# An antibody Fv against archaeal elongation factor 1-beta

The target is elongation factor 1-beta from Archaea: MATVGVIIQVVPGSPDADFDKISEECSKLIKAFAETERVDVKLEPMAFGLKAIKLLFLMEEEKGDLEPLEEQLKKVEGVQNAETIDVRRTIG

The starting design is an antibody Fv: VH: EVQLVESGGGLVQPGGSLRLSCAASGFGAEFEVMHWVRQAPGKGLEWVASILVNFGETYYADSVKGRFTISADTSKNTAYLQMNSLRAEDTAVYYCARSEEGYGGYFHYWGQGTLVTVSS VL: DIQMTQSPSSLSASVGDRVTITCRASQSISNYLAWYQQKPGKAPKLLIYSASTLQSGVPSRFSGSRSGTDFTLTISSLQPEDFATYYCQQAYSKSLTFGQGTKVEIK

Computed backbone of the complex, before any changes:
């Protein structure tokens, strides 16, 4: 079974959001879902001056659909949206 | 232009160690995969090891597990192969290789190789 | 490990011939198969990935196909520069494996 790299984009509901807290909470959910110890976090500008949190992680392809994870992330305090923006095969 | 240059090959006695280096033209991709592939004189190709450079996840052929360690230093754009407990059957030209993003099990780019000779 | 069995081990052909090399996987590998060309004293070069996708810069006389666990590399009209050894490689598992190679000699 393949290892896939996943990028999920999380958009906070406010420009004054606590990005560190949101990132930590989202990373905890991702680690549990993907059974991984590492999530890389990047804070990136979006269009129109907005900022997004990109969460990069590896998971086994057999973990399947990311929609349940996206729904969990949307429930994190301060999160307006969470969307998988990239899934790519890395090895296997 | 992707460029890979191996170094560190040479003559070593059985039981010895060598560290190979692969200088690359940058590790810009988030899920970049680098590999080592070897070829004994007059023989076919054998995959040795792979690494997801930014995450540190590693994979090894059974023939080298426990003896070889693949690693990477993104600040130096360099992948490494630490080879310990070397055996005569490890004698080969060692190539580093790089995959295109999203195609991590394929060897899109290759270095020119470095020769490792394990002999008494 | 997934074994990749190439045939033939060698062949001789004339310029202009259609050449076919076969690779069989010991289990299903979907389309996760590559073909490489290697000339004496040189590093291998990727020709085909994902069973049938031609790598950039590779002449269109090279093509790949799949039928179940059998994979085929075809050179539609052999050229003098195609004298080389060809390898298949599966990219399905995390333990990557090559076929034994096929040496193509020009008559």
């Amino acid at each position: 079974m393949a290892t896939v790299g996943v990028i999920i984009q999380v958009v906070p509901g406010s420009p004054d959001a606590d990005f560190d807290k949101i990132s930590e909470e989202c990373s905890k959910l991702i680690k549990a879902f993907a059974e991984t110890e590492r999530v890389d976090v990047k804070l990136e500008p979006m269009a129109f001056g907005l900022k997004a949190i990109k969460l990069l992680f590896l998971m086994e392809e057999e973990k399947g659909d990311l929609e349940p994870l996206e729904e969990q992330l949307k429930k994190v305090e301060g999160v307006q949206n969470a969307e998988t923006i990239d899934v790519r095969r890395t090895i296997g | 232009e992707v460029q890979l240059v191996e170094s560190g090959g040479g003559l070593v006695q059985p039981g010895g160690s060598l560290r190979l280096s692969c200088a690359a033209s940058g590790f810009g991709a988030e899920f970049e995969v680098m590999h080592w592939v070897r070829q004994a004189p007059g023989k076919g190709l054998e995959w040795v090891a792979s690494i997801l450079v930014n995450f540190g996840e590693t994979y090894y052929a059974d023939s080298v597990k426990g003896r070889f360690t693949i690693s990477a230093d993104t600040s130096k754009n360099t992948a490494y192969l630490q080879m310990n407990s070397l055996r005569a059957e490890d004698t080969a030209v060692y190539y580093c290789a790089r995959s295109e993003e999203g195609y991590g099990g394929y060897f899109h780019y290759w270095g020119q190789g470095t020769l490792v000779t394990v002999s008494s | 490990d997934i074994q990749m069995t190439q045939s033939p081990s060698s062949l001789s052909a004339s310029v202009g011939d259609r050449v076919t090399i076969t690779c069989r996987a010991s289990q299903s590998i979907s389309n996760y198969l590559a073909w490489y060309q290697q000339k004496p004293g040189k590093a291998p070069k990727l020709l085909i990935y994902s069973a049938s996708t031609l790598q950039s810069g590779v002449p269109s006389r090279f093509s790949g196909s799949r039928s179940g666990t059998d994979f085929t590399l075809t050179i539609s009209s052999l050229q003098p520069e195609d004298f080389a050894t060809y390898y298949c490689q599966q990219a399905y598992s995390k333990s990557l494996t090559f076929g034994q190679g096929t040496k193509v000699e020009i008559k």

Residues are numbered sequentially along each chain; binder residues are marked VH or VL, and all others belong to the target. Every structure and binding effect here comes from computation, with none measured in the laboratory.

The Fv sits mainly on the target's β-strands. VH F31 and VH F55 pack on a hydrophobic patch around L56 and L58, with VH L52 alongside. VH G104 pairs backbone to backbone with T90 in the C-terminal strand, and VL Y32 lies against R89. Salt bridges join VH E30 to K42, VH E101 to R88 and VL K94 to E60.

Each trial is compared with the parent, the best design up to that point.

## CDR-H3 and the light chain at the C-terminal strand

Trial 1 assesses VH Y103F + VL S93N + VL L96F, and its predicted binding is weaker than the parent's. VL F96 packs on I91 and G92, where leucine only brushed I91, and VL K94 gains a hydrogen bond to the M1 backbone. The other mutated residues stay peripheral. These contacts do not explain the decline.

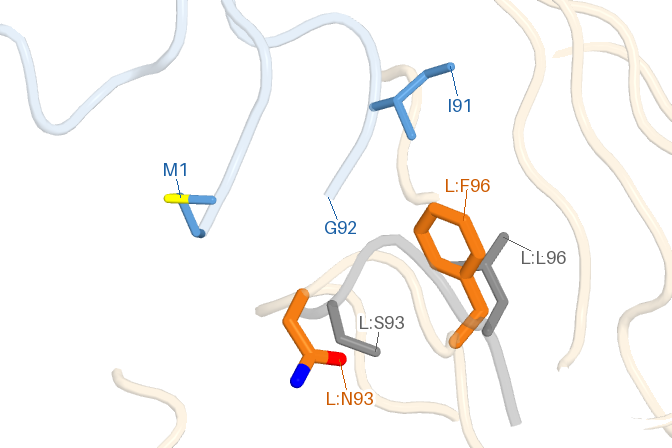
VL L96F and VL S93N near M1, I91 and G92, with old side chains gray, new ones orange and target residues blue. These views use one predicted model apiece and draw its polar contacts as dashes; the text follows the consensus of the predictions, so the two can differ.

Under VH E101L, in trial 2, the computed affinity moves downward. Glutamate packs on R88 and forms a salt bridge with it, whereas leucine hardly reaches it. VH F55 also loses its packing on D40. The likely cost is leaving the arginine without its charged partner.

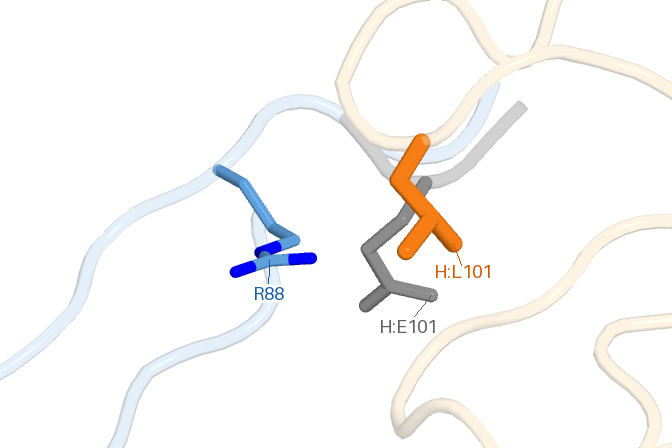
VH E101L beside R88.

Trial 3, with VH G102K + VL Y92D + VL S93E, gives a far weaker predicted hit than the parent. VL D92 keeps the backbone hydrogen bond to R89 and adds a salt bridge, while VL E93 still only grazes G92. VH K102 brings a positive charge near R88, which may be unfavorable, although no mutation is isolated here.

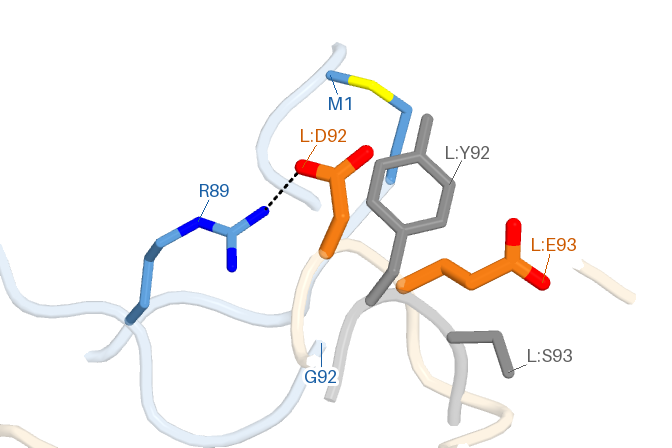
VL Y92D and VL S93E with M1, R89 and G92.

In trial 4, VH F31T + VL Y32F + VL Y92R makes for a much worse binder in the model, with no reliable placement on the target. In the parent, VH F31 spans G5, I7, L56, L58, R88 and T90, a surface threonine is too small to cover. Both VL mutations alter residues that contact R89, so they may contribute too.

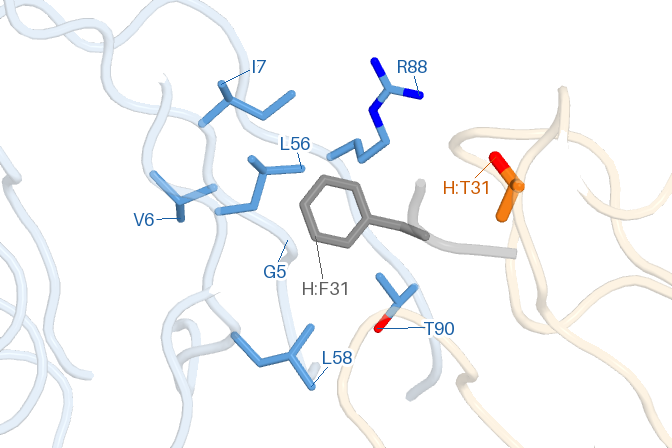
VH F31T, laid onto the parent's pose, among G5, I7, L56, L58, R88 and T90.

## The heavy-chain loops across the sheet

If VH E57Y + VL Y32Q, trial 5, is tested, it should come out about level with the parent. The Fv, however, adopts a different pose. VH residue 57 leaves the fringe of L58 to pack on P15 and hydrogen-bond to D16, while VL residue 32 leaves R89 for slight contact with P45 and M46. This says little about the original site, and the parent is retained.

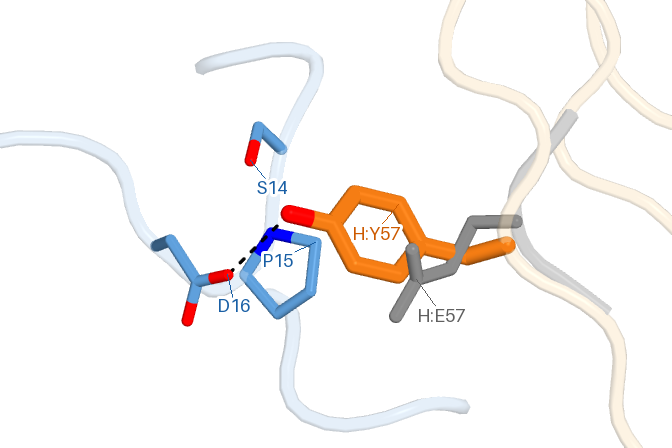
VH E57Y near S14, P15 and D16, with the parent laid onto the new pose.

Calculations for trial 6 indicate that VH Y59H + VH G104F + VH G105Y strongly disfavors complex formation. No dependable pose emerges. In the parent, VH Y59 hydrogen-bonds to T3 and packs on I91, and both glycines lie against T90. Aromatic rings plausibly crowd that close approach.

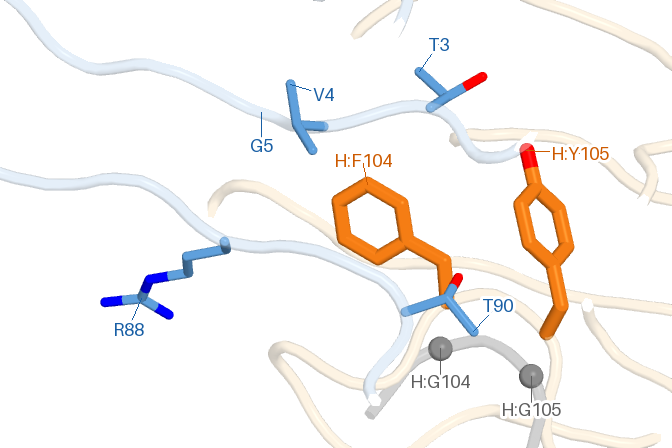
VH G104F and VH G105Y with T3, G5, R88 and T90.

Trial 7 examines VH G102Y alone, and its modelled binding is far weaker than the parent's. The glycine only skims R88 and R89, yet with tyrosine the complex cannot be placed with confidence. A residue with little contact can still matter, perhaps by leaving room or allowing the loop to bend.

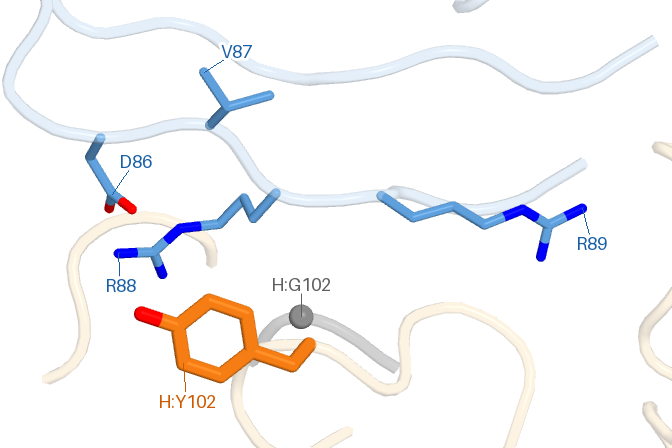
VH G102Y near D86, V87, R88 and R89.

With VH F55R in trial 8, predicted affinity drops sharply, and no convincing pose remains. Phenylalanine covers L56, F57 and L58 and reaches R38 and D40. Arginine probably fits poorly because it puts a charge on a largely hydrophobic surface, close to another arginine.

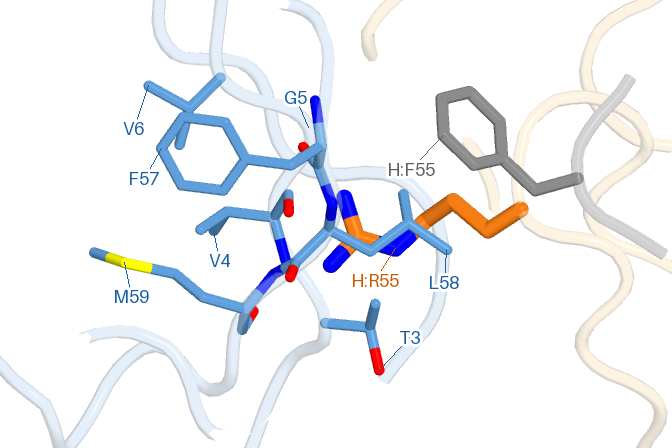
VH F55R, laid onto the parent's pose, with G5, V6, F57 and L58.

The binder with VH E30L + VH G104Q, trial 9, is computed to be a much weaker hit, and its placement is uncertain. Leucine cannot form the salt bridge to K42, and glutamine adds bulk where the backbone meets T90. Either could account for the result.

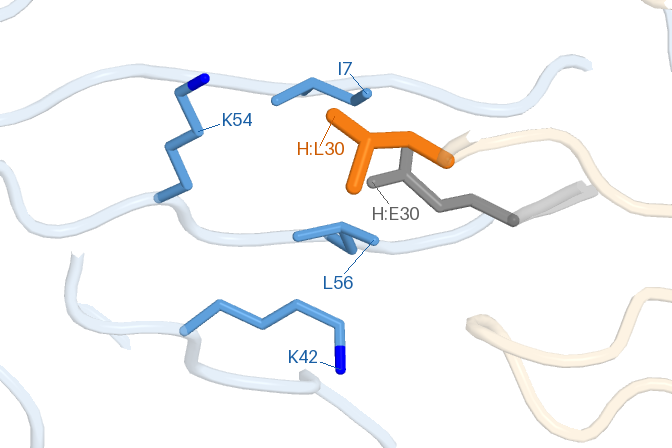
VH E30L with I7, K42, K54 and L56.

## CDR-H1, CDR-H2 and the surroundings of L58

Against the target, VH L52I in trial 10 makes for a better predicted binder. Both side chains pack on L58 and T90, so the contacts alone do not explain the gain. The β-branched isoleucine may fit the space more closely or steady the local backbone. This variant becomes the parent.

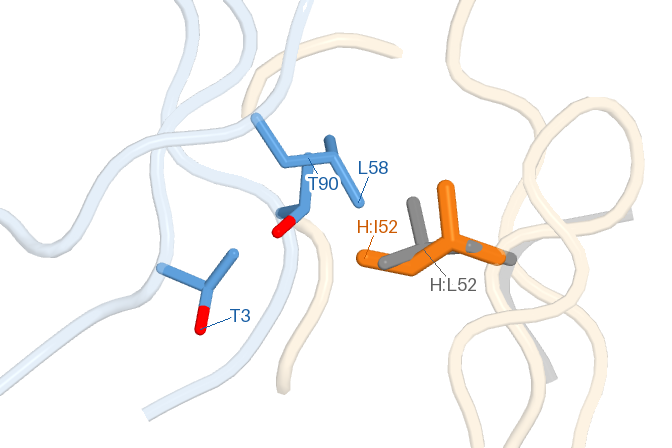
VH L52I with T3, L58 and T90.

Trial 11, VH V33H + VH G102V + VL K94R, is expected to come out far behind the parent, and it yields no trustworthy pose. It enlarges the valine that packs on T90 and alters the lysine paired with E60. It also replaces VH G102, which fits the earlier suggestion that this position needs glycine, without proving it.

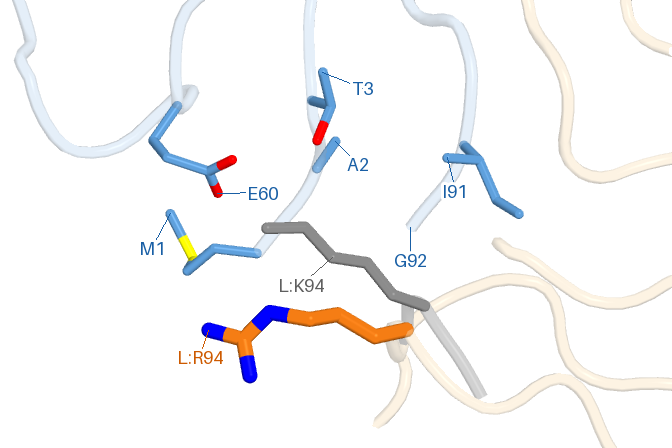
VL K94R, laid onto the parent's pose, with A2, T3, E60 and I91.

In trial 12, the calculations indicate that VH A29G + VH E30D + VH Y103F favors complex formation. In the current parent, VH E30 pairs with R88; the shorter aspartate pairs with K42 and still packs on L56. VL K94 gains packing on A2. VH residue 29 makes no steady contact either way, and VH residue 103 stays at the margin of R89 and T90.

The changed salt bridge is a plausible cause, but it is not isolated. VH Y103F also appeared in the unfavorable trial 1, showing how little a combination reveals about one member. All three mutations are carried forward.

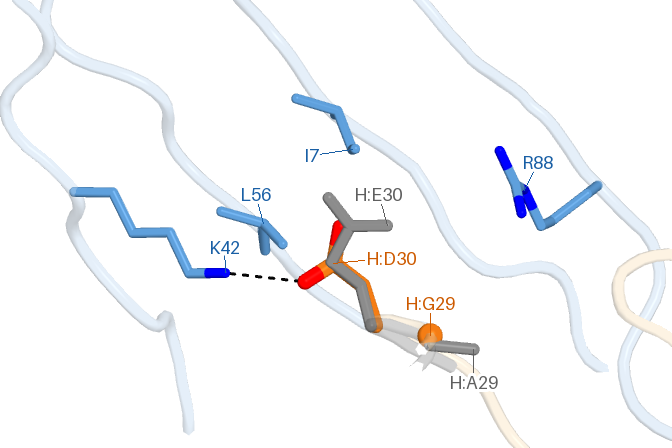
VH E30D and VH A29G with I7, K42, L56 and R88.

The variant in trial 13 is VH D30Y + VH F55T, and its predicted binding is far weaker than the parent's. Tyrosine packs on I7, K42 and L56 but gives up the salt bridge. Threonine keeps L58 and makes a backbone hydrogen bond to R38, yet no longer covers L56 or F57. VL A91 gains a backbone hydrogen bond to R89, while VL packing on A2 and I91 is lost. The new contacts apparently cannot replace the charge pair and the phenyl ring.

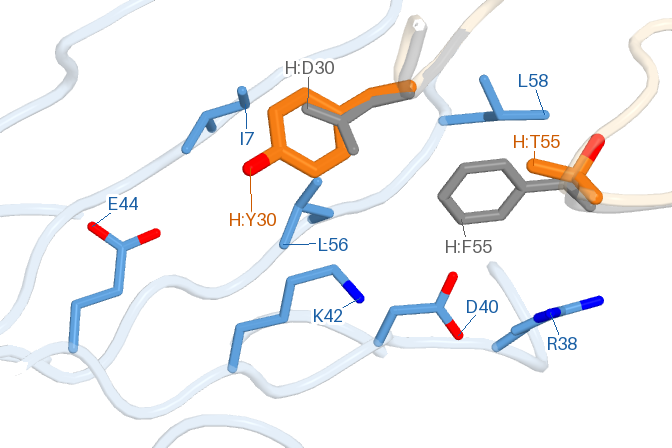
VH D30Y and VH F55T with I7, R38, K42, L56 and L58.

## The edges of the interface

Under VH Y59V + VL Y32Q, in trial 14, the computed affinity hardly moves. Valine loses the hydrogen bond to T3 and most contact with I91. Glutamine trades packing and a hydrogen bond at R89 for a bond to the G92 backbone. VL L96 also leaves I91, but VH V33 and VH I52 now pack on it, which may compensate. The parent is kept.

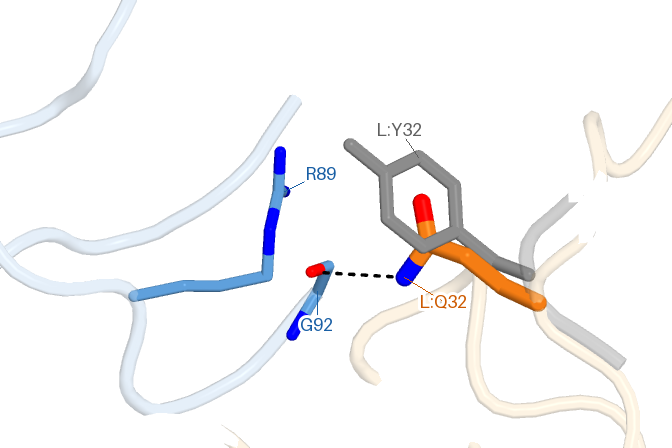
VL Y32Q with R89 and G92.

Trial 15, with VH N54D + VH Y59L + VH G104D, is a much weaker hit by prediction. VH D54 keeps the backbone hydrogen bond to R38 but sets a negative charge near D40. VH L59 retains I91 without the bond to T3, and VH D104 loses the backbone pairing with T90. The salt bridge from VL K94 to E60 also disappears. Minor new packing on I7 and T90 seems insufficient to offset these losses.

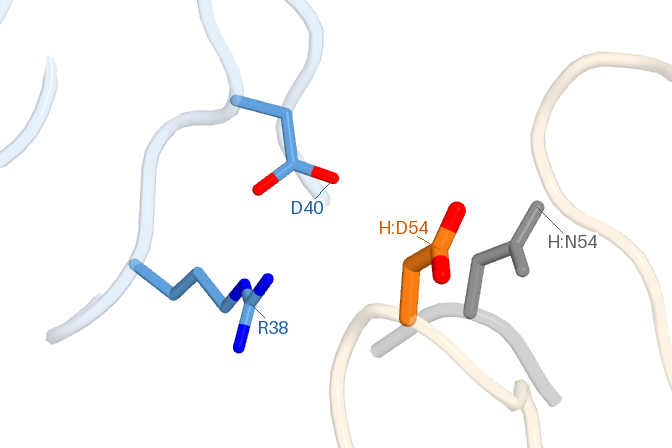
VH N54D beside R38 and D40.

In trial 16, VL Y92D + VL S93G + VL K94N makes for a far worse modelled binder. Each new residue finds a polar partner: aspartate pairs with R89, glycine with the G92 backbone, and asparagine with T3. However, the lysine's salt bridge to E60 and packing on A2 and I91 are gone, and VH F31 loses contact with V6. As in trial 3, a new salt bridge to R89 does not rescue the combination.

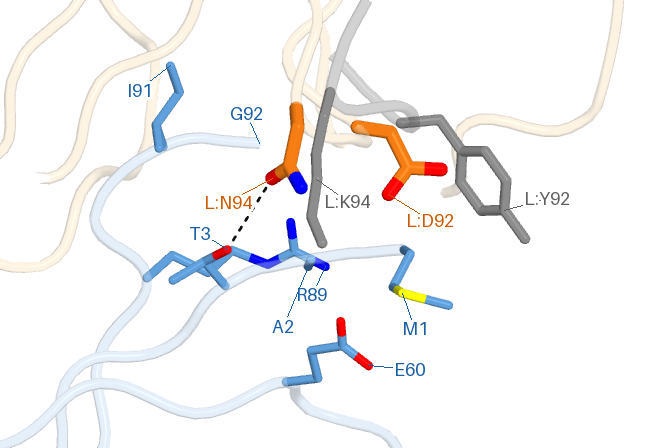
VL K94N and VL Y92D with A2, T3, E60, R89 and I91.

If VH N54R + VH E57K, trial 17, is tested, it should come out ahead of the parent. Arginine preserves the backbone hydrogen bond to R38, packs on D40 and L56, and forms a salt bridge with D40, though it also approaches the like-charged K42. Lysine packs on L58 as glutamate did. VH I52 gains contact with T3, while VH F55 gives up D40.

Together with trial 15, this suggests that positive charge suits the spot facing D40, although neither trial separates its mutations. Both mutations join the parent.

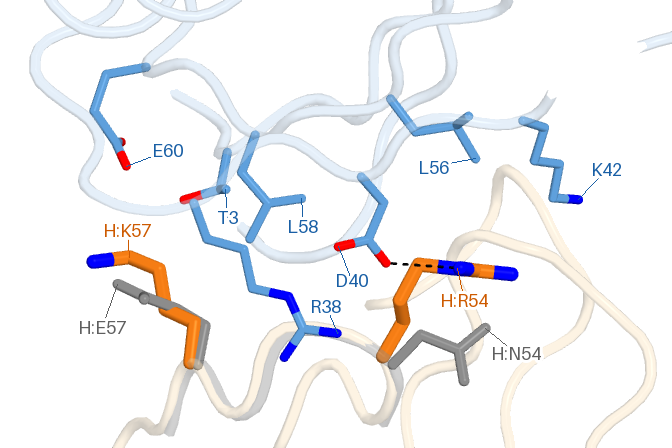
VH N54R and VH E57K with R38, D40, K42, L56 and L58.

For trial 18, calculations indicate that VH G104L disfavors complex formation. Leucine packs on R89, but the backbone hydrogen bond to T90 is lost, as is the bond from VL Y32 to R89. This single mutation supports the inference from trials 6, 9 and 15 that a side chain here interferes with the backbone's approach to the strand.

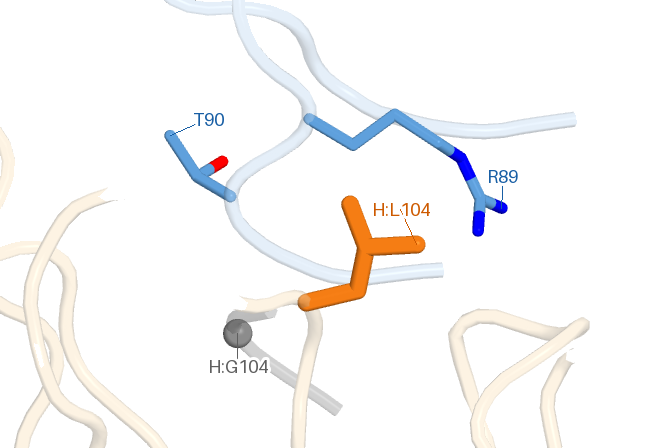
VH G104L with R89 and T90.

## What the target wants

The best design comes from trial 17 and carries VH A29G + E30D + L52I + N54R + E57K + Y103F, with VL unchanged. It has a confidently modelled interface and is predicted to bind far better than the starting design.

Its sequence is: VH: EVQLVESGGGLVQPGGSLRLSCAASGFGGDFEVMHWVRQAPGKGLEWVASIIVRFGKTYYADSVKGRFTISADTSKNTAYLQMNSLRAEDTAVYYCARSEEGFGGYFHYWGQGTLVTVSS VL: DIQMTQSPSSLSASVGDRVTITCRASQSISNYLAWYQQKPGKAPKLLIYSASTLQSGVPSRFSGSRSGTDFTLTISSLQPEDFATYYCQQAYSKSLTFGQGTKVEIK

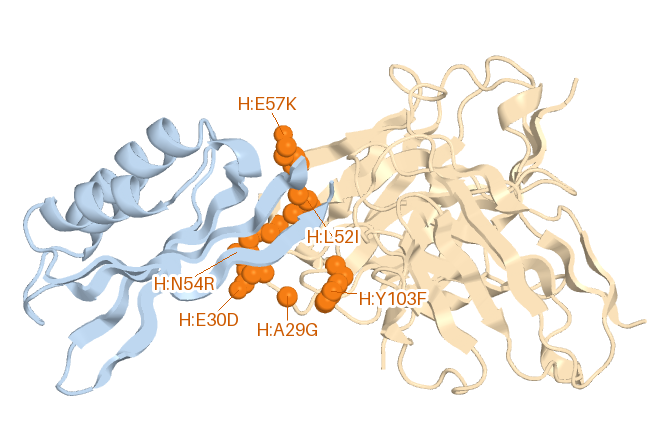
The final complex, with the target pale blue, the binder pale orange and side chains that differ from the start as orange spheres.

The predictions favor hydrophobic cover over the patch around L56 and L58, supplied by phenylalanines at VH 31 and VH 55 and isoleucine at VH 52. Around it, they favor complementary charges: VH D30 for K42, VH R54 for D40, VH E101 for R88 and VL K94 for E60. Of these charge pairs, only the one at VH 101 is tested in isolation.

Along the C-terminal strand, they favor glycine at VH 102, 104 and 105, the last two bonding to the T90 backbone in the final model. VH V33 and VL L96 add packing on T90 and I91. VH Y59 and VL Y32 appear more replaceable.

The predictions argue against bulk at the CDR-H3 glycines, small or charged replacements for the central phenylalanines, an acid facing D40, and giving up an existing salt bridge for extra contacts at the rim.